Interviewer: We start with a nanobody against the nitrogen regulatory protein P-II from Alphaproteobacteria.

The target is: MTLPGTERTRVEILVDAPLVPQIVTLLGKHAIRGHTVMPTLSGEGEAGTWDDDLITSAQHKVTVLVVAEPGKADAFIEDIRPLLDSYGLIVMLSTINVLRPEKFA

The starting nanobody is: QVQLVESGGGLVQAGGSLRLSCAASGRSFIIVAMGWFRQAPGKERDIVAAIDWKDGKAYYADSVKGRFTISRDNAKNTVYLQMNSLKPEDTAVYYCNAFFLNLDSGKLELSWGQGTQVTVSS

Backbone model:
Amino acid sequence: MTLPGTERTRVEILVDAPLVPQIVTLLGKHAIRGHTVMPTLSGEGEAGTWDDDLITSAQHKVTVLVVAEPGKADAFIEDIRPLLDSYGLIVMLSTINVLRPEKFA
Amino acid sequence: QVQLVESGGGLVQAGGSLRLSCAASGRSFIIVAMGWFRQAPGKERDIVAAIDWKDGKAYYADSVKGRFTISRDNAKNTVYLQMNSLKPEDTAVYYCNAFFLNLDSGKLELSWGQGTQVTVSS
């Protein structure tokens, strides 16, 4: 069951750690005020495999999680769309309902 | 907690070269990545180059590929930007950034330097 006005876009971006500051800069451009950076342990893609060294806390790839108002999310996505191939980004979108929609205006 | 100090900016003629340095200092941190951004008057801040601290993989904006080289010295916690074949459109304030693990808090954090001016005259 959903309440009116609670739908938001959830964006998950798998990205190389050195590019996180650019993602954060683009989020700020669209007035998207919050994000979470989540580490990854290992993975495999078309460009090969990666893993992180949890002992040293080295992080080569991370996931940036964003929840935003759909209009802001759409505008942000249009800015990152040209970067998908050059940065090797994996971007996943979903529609969610949030319990505190005012936090994600 | 982590302080970033940029150096090496200045005035240079078009076609010239400059080398920027940025040293990270402080306590209880591990660098994950460092990079360079720039902001020209009337423009947004945008990435120039970034480098993975452990494996040294480098990333470049299309506008600087082949002209700029990012490198690091892990022992000195210092990142460099070698800027060759400079153009007037490279004129900007250049900012260093670091993505690091704060060992006191256990959190991944971003830090930015205060910037160094690069001016390329024709």

How does it sit?

Designer: It covers the target helix carrying P18, P21 and Q22. Binder A33, A50 and Y59 rest against P18, while binder F37, N97, L110 and W112 surround P21. CDR2 also reaches the target loop around H60. Numbering is sequential along each chain, and both have a D52. All structures and binding changes here are computed predictions, not measurements.

Interviewer: Is the binder variant D52L+F99Y an improvement or a regression?

Designer: A predicted regression. Binder D52 originally hydrogen-bonds to target H60, and F99 lies against target A17 and V20. The variant has no reliable placement. Leucine cannot make that hydrogen bond, but either substitution could be responsible.

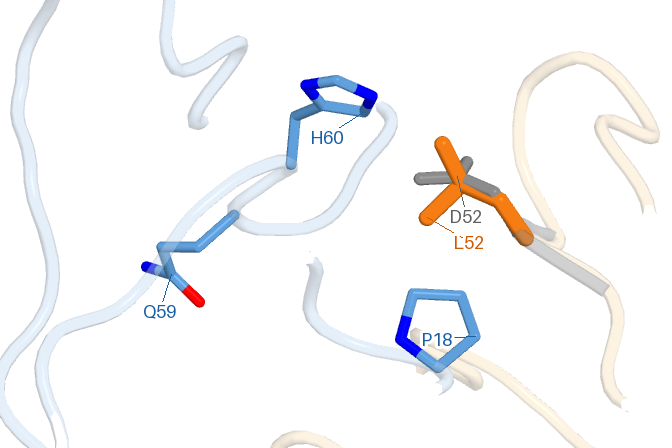
D52L is shown near target P18, Q59 and H60, with the old side chain gray, the new one orange and target residues blue. Each close-up shows one of several predicted models, with close polar atoms joined by dashes; the discussion ignores those that don't recur across predictions.

Interviewer: Tell me if N97Y+L101M compromises binding.

Designer: Yes, predicted binding is severely compromised. Binder N97 normally meets target P21, while L101 grazes target T56 and S57. Tyrosine might crowd the helix, though without a dependable pose that remains a guess.

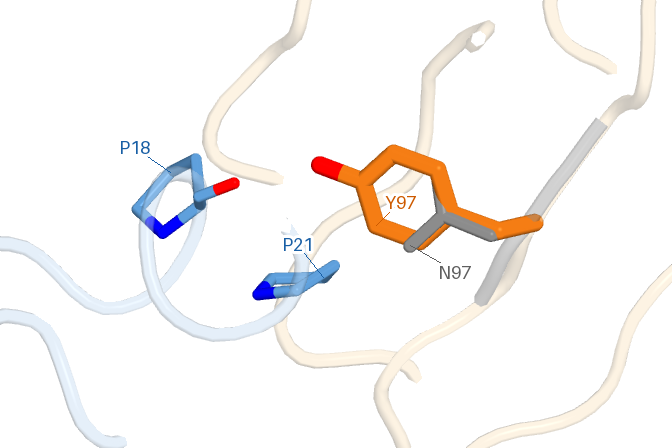
N97Y is shown near target P18 and P21, with the variant laid onto the earlier pose.

Interviewer: Would you expect V32Y to destabilise the complex?

Designer: No, predicted stability stays about the same. Valine only brushes target A17, S57 and Q59, whereas tyrosine settles against A17 and H60. The closer contact brings no evident benefit, so the starting design remains the incumbent, our best so far.

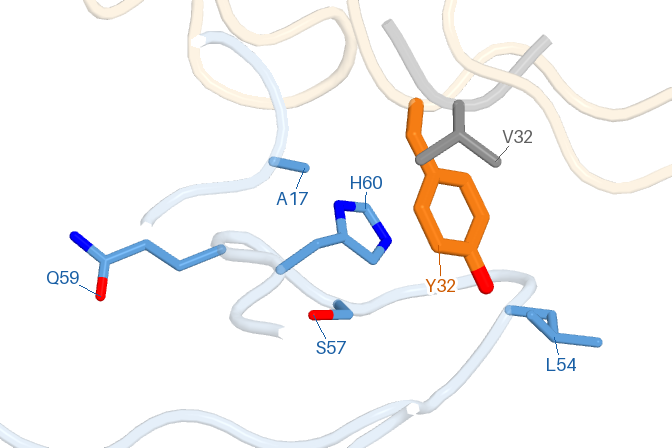
V32Y is shown with target A17, L54, S57, Q59 and H60.

Interviewer: Is D52Q+Y59N+L101F a weaker or stronger partner?

Designer: Much weaker, the prediction suggests, and its placement is uncertain. In the incumbent, Y59 hydrogen-bonds to target D16 and covers P18 and L19, a surface asparagine probably cannot span. Binder D52's bond to target H60 and L101's glancing contacts are also at stake, so the cause is unresolved.

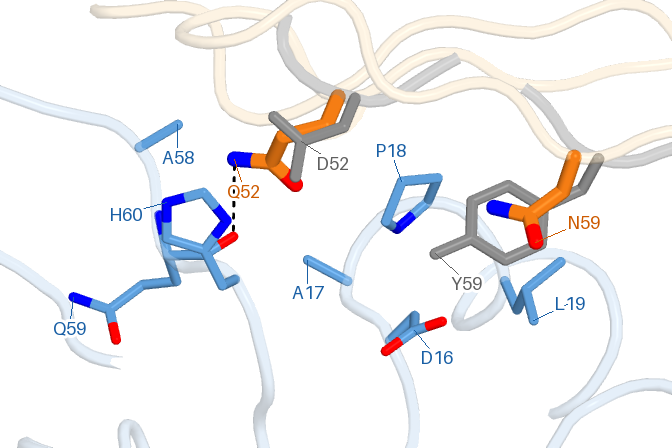
Y59N and D52Q are shown with target D16, P18, L19 and H60.

Interviewer: Does I30R+V32Y+D55S improve on the incumbent or fall behind?

Designer: It improves predicted binding and becomes the incumbent. Where I30 skims target T56, R30 forms a salt bridge with target D52 and leans on L54. Y32 also hydrogen-bonds to target D52, contacts A17 and makes a backbone hydrogen bond with H60. Binder position 55 trades target H60 for Q59, and binder K54 loses its salt bridge to target D53. Arginine and tyrosine may cooperate around the target's carboxylate, which would explain why tyrosine alone changes little.

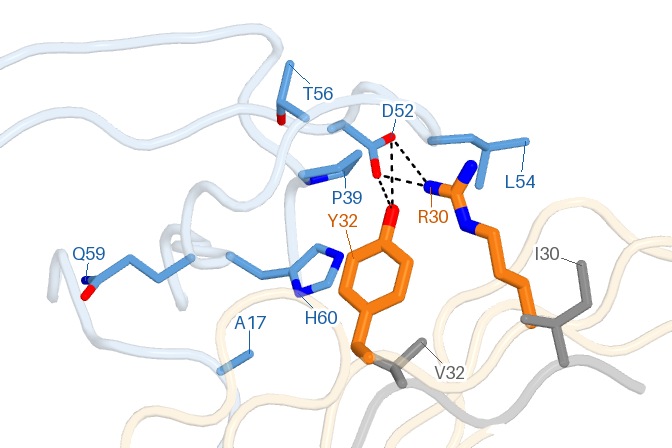
V32Y and I30R are shown with target A17, D52, L54 and H60.

Interviewer: Does D52R+S55K compromise binding?

Designer: Yes, heavily, in the prediction. R52 still hydrogen-bonds to target H60 but lacks aspartate's bond to its backbone, and position 55 moves from target Q59 to H60. Binder R30 and Y32 both release target D52. These long, positive side chains may disturb the neighbouring polar network.

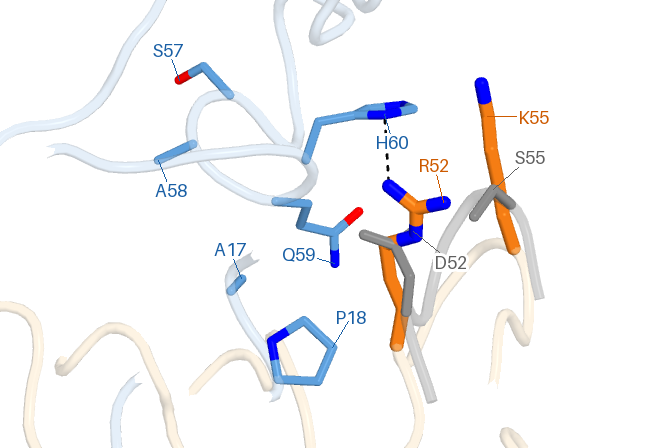
D52R and S55K are shown with target P18, Q59 and H60.

Interviewer: Should we expect Y32I+K107E to destabilise the complex?

Designer: Yes, it is predicted to be less stable. I32 keeps none of tyrosine's steady contacts, the binder shifts, and R30 loses target D52 and L54. Position 107 has no lasting contact either way, which points tentatively to position 32.

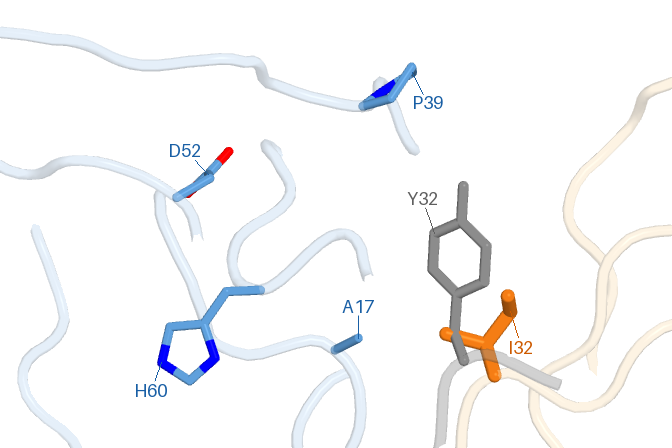
Y32I is shown with target A17, P39, D52 and H60.

Interviewer: Is Y32I alone a weaker or stronger partner?

Designer: Weaker, as modelled. Isoleucine still touches target H60 but has no hydroxyl to offer target D52. Binder R30 again loses its salt bridge, and binder A33 leaves target A17. This isolates the tyrosine's value in this design, where it seems to support its neighbours' contacts.

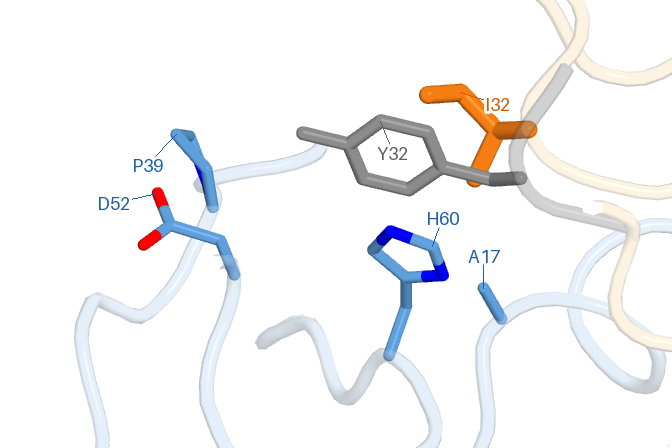
Y32I alone is shown beside target A17, P39, D52 and H60.

Interviewer: Is A50P+L108F+L110W an improvement or a regression?

Designer: A computed regression. P50 retains target P18, and F108 retains target V37 and P39. W110 keeps target V24 but exchanges P21 for H35, while other binder contacts with target A17 and Q22 disappear. The larger rings may unseat the binder from the helix, although proline could contribute.

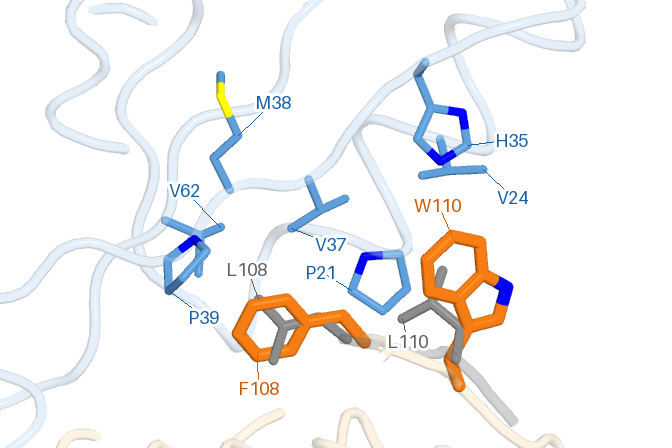
L110W and L108F are shown with target P21, V24, H35, V37 and P39.

Interviewer: Tell me whether L110D compromises binding.

Designer: It does, according to the prediction. Leucine sits against target P21 and V24, while aspartate finds no steady partner. A short, charged side chain probably suits this nonpolar patch poorly.

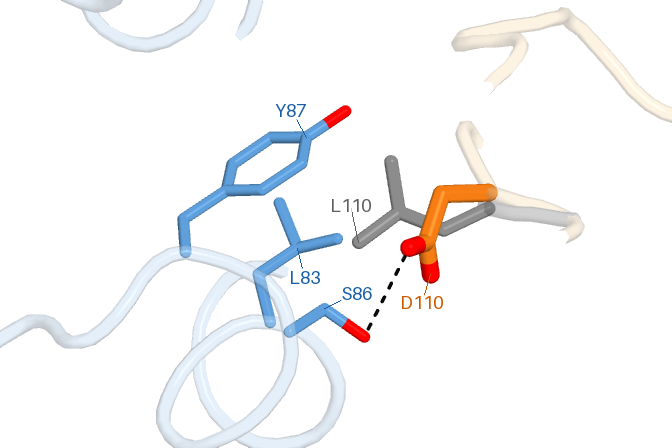
L110D is shown with target L83, S86 and Y87, with the old binder laid onto the new pose.

Interviewer: Would you expect F99L+L103Y to destabilise the complex?

Designer: No, I expect it to be stabilised, and this becomes the incumbent. L99 keeps target A17 and V20 but gives up phenylalanine's contacts with target V37 and V62. Position 103 makes no steady contact before or after, and binder R30 gains a hydrogen bond to target H60. The smaller leucine might let the loops settle, but neither substitution can be credited alone.

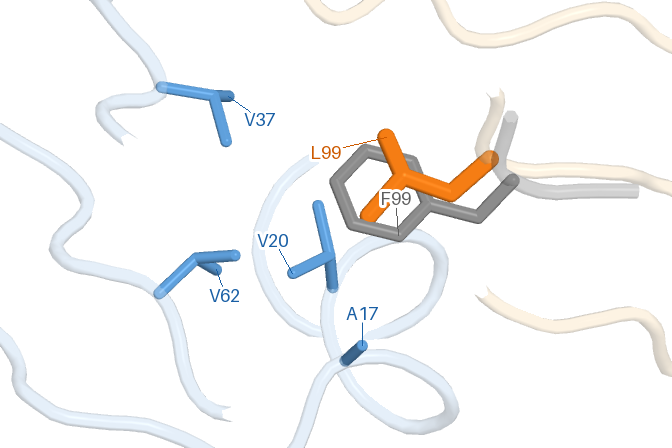
F99L is shown with target A17, V20, V37 and V62.

Interviewer: Does Y32W+Y59G+L99F make a weaker or stronger partner?

Designer: A far weaker one, by prediction. The binder moves, and all the substituted positions disengage: 32 from target D52 and H60, 59 from target D16, P18 and L19, and 99 from target A17 and V20. Earlier designs accommodate F99, so I suspect mainly the loss of the tyrosines, which combine packing with hydrogen bonding.

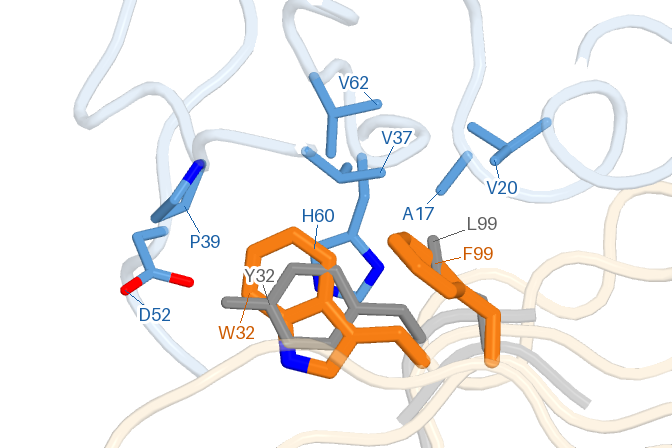
Y32W and L99F are shown with target A17, V20, D52 and H60.

Interviewer: Is K107Q a step forward or back?

Designer: Forward in predicted binding, making it the incumbent. Neither lysine nor glutamine holds onto the target. Binder Y32 and L108 gain contact with target V62, while R30 loses a hydrogen bond to the backbone of target D52. The effect may be indirect, and the contacts don't really explain it.

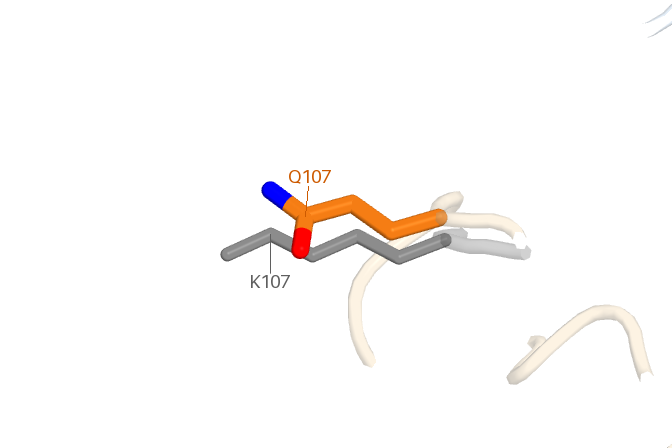
K107Q is shown with no target residue close enough to draw.

Interviewer: Is binding compromised by D52N+K54Y?

Designer: Yes, the computed loss is large. In the incumbent, K54 forms a salt bridge with target D51 and hydrogen-bonds to target T56 and the backbones of D51, D53 and A58. Tyrosine merely rests against target L54 and H60. N52, meanwhile, loses aspartate's hydrogen bonds to target H60. This loop appears to prefer the original charged pair.

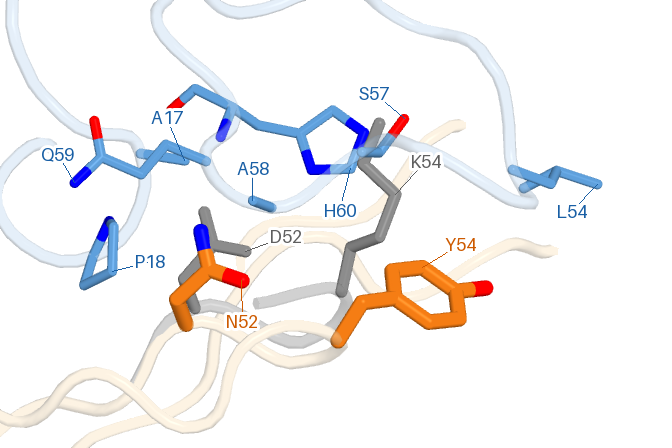
K54Y and D52N are shown with target P18, L54, A58, Q59 and H60.

Interviewer: Would A33V+I51N+L110S destabilise the complex?

Designer: Yes, it is predicted to be far less stable, with no trustworthy pose. In the incumbent, A33 fits against target A17 and P18, I51 hardly reaches P18, and L110 covers target P21 and V24. Valine might crowd the helix, asparagine might unsettle CDR2, and serine offers little nonpolar surface. Their effects cannot be separated.

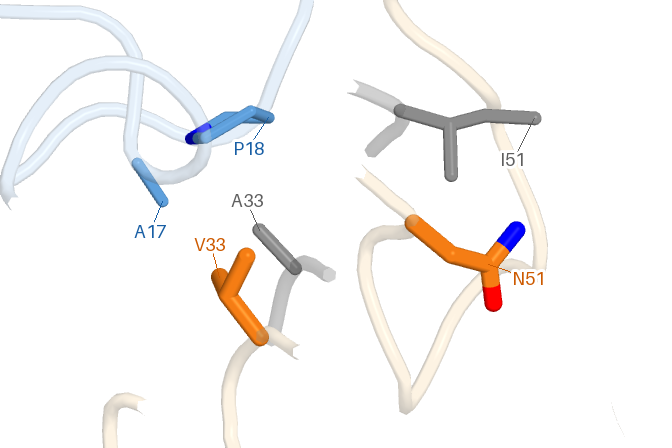
A33V and I51N are shown with target A17 and P18.

Interviewer: Is R30Y+K54M a weaker or stronger partner?

Designer: Weaker in the model, so the incumbent stays. Both new side chains contact target L54 and H60, and Y30 preserves a hydrogen bond to H60. However, the salt bridges to target D52 and D51 vanish, along with lysine's hydrogen bonds. Packing apparently cannot replace those polar interactions.

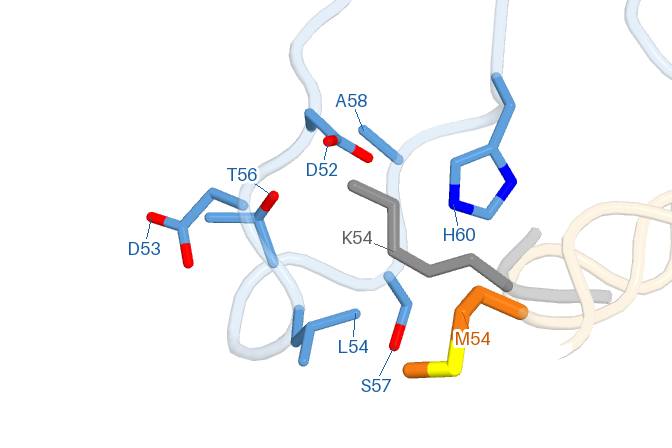
K54M is shown with target D53, L54, T56, A58 and H60.

Interviewer: Which design is best overall?

Designer: The one carrying I30R+V32Y+D55S+F99L+L103Y+K107Q. It is predicted to bind far better than the start, with a confidently modelled interface.

Its sequence is: QVQLVESGGGLVQAGGSLRLSCAASGRSFRIYAMGWFRQAPGKERDIVAAIDWKSGKAYYADSVKGRFTISRDNAKNTVYLQMNSLKPEDTAVYYCNALFLNYDSGQLELSWGQGTQVTVSS

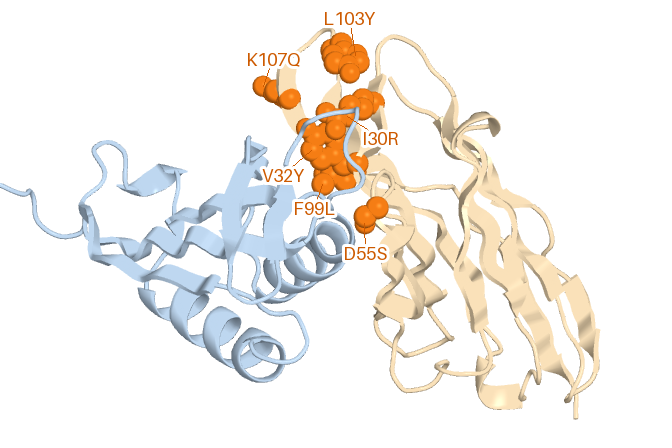
The whole final complex is shown with the target pale blue, the binder pale orange and side chains that differ from the start as orange spheres.

Interviewer: What does this target want from a binder?

Designer: Along the target's acidic stretch and loop, from D51 to H60, the predictions favor well-placed polar groups. Binder R30 and Y32 supply a positive charge and a hydroxyl to target D52, binder K54 engages target D51 and the nearby backbone, and binder D52 holds target H60. Positive charge is not universally welcome, and every variant replacing binder D52 fares worse, though always alongside other substitutions.

On the helix and adjacent strands, they favor closely fitting, mostly nonpolar side chains: alanines at binder 33 and 50, and leucines at 99, 108 and 110. Binder F37, N97 and W112 enclose target P21, while binder Y59 provides a ring for target P18 and a hydrogen bond for D16.

The clearest things to avoid, from single substitutions, are aspartate at binder 110 and isoleucine in place of Y32 once R30 is present. The combined variants also suggest, less directly, avoiding extra bulk against the helix and keeping binder K54 and Y59.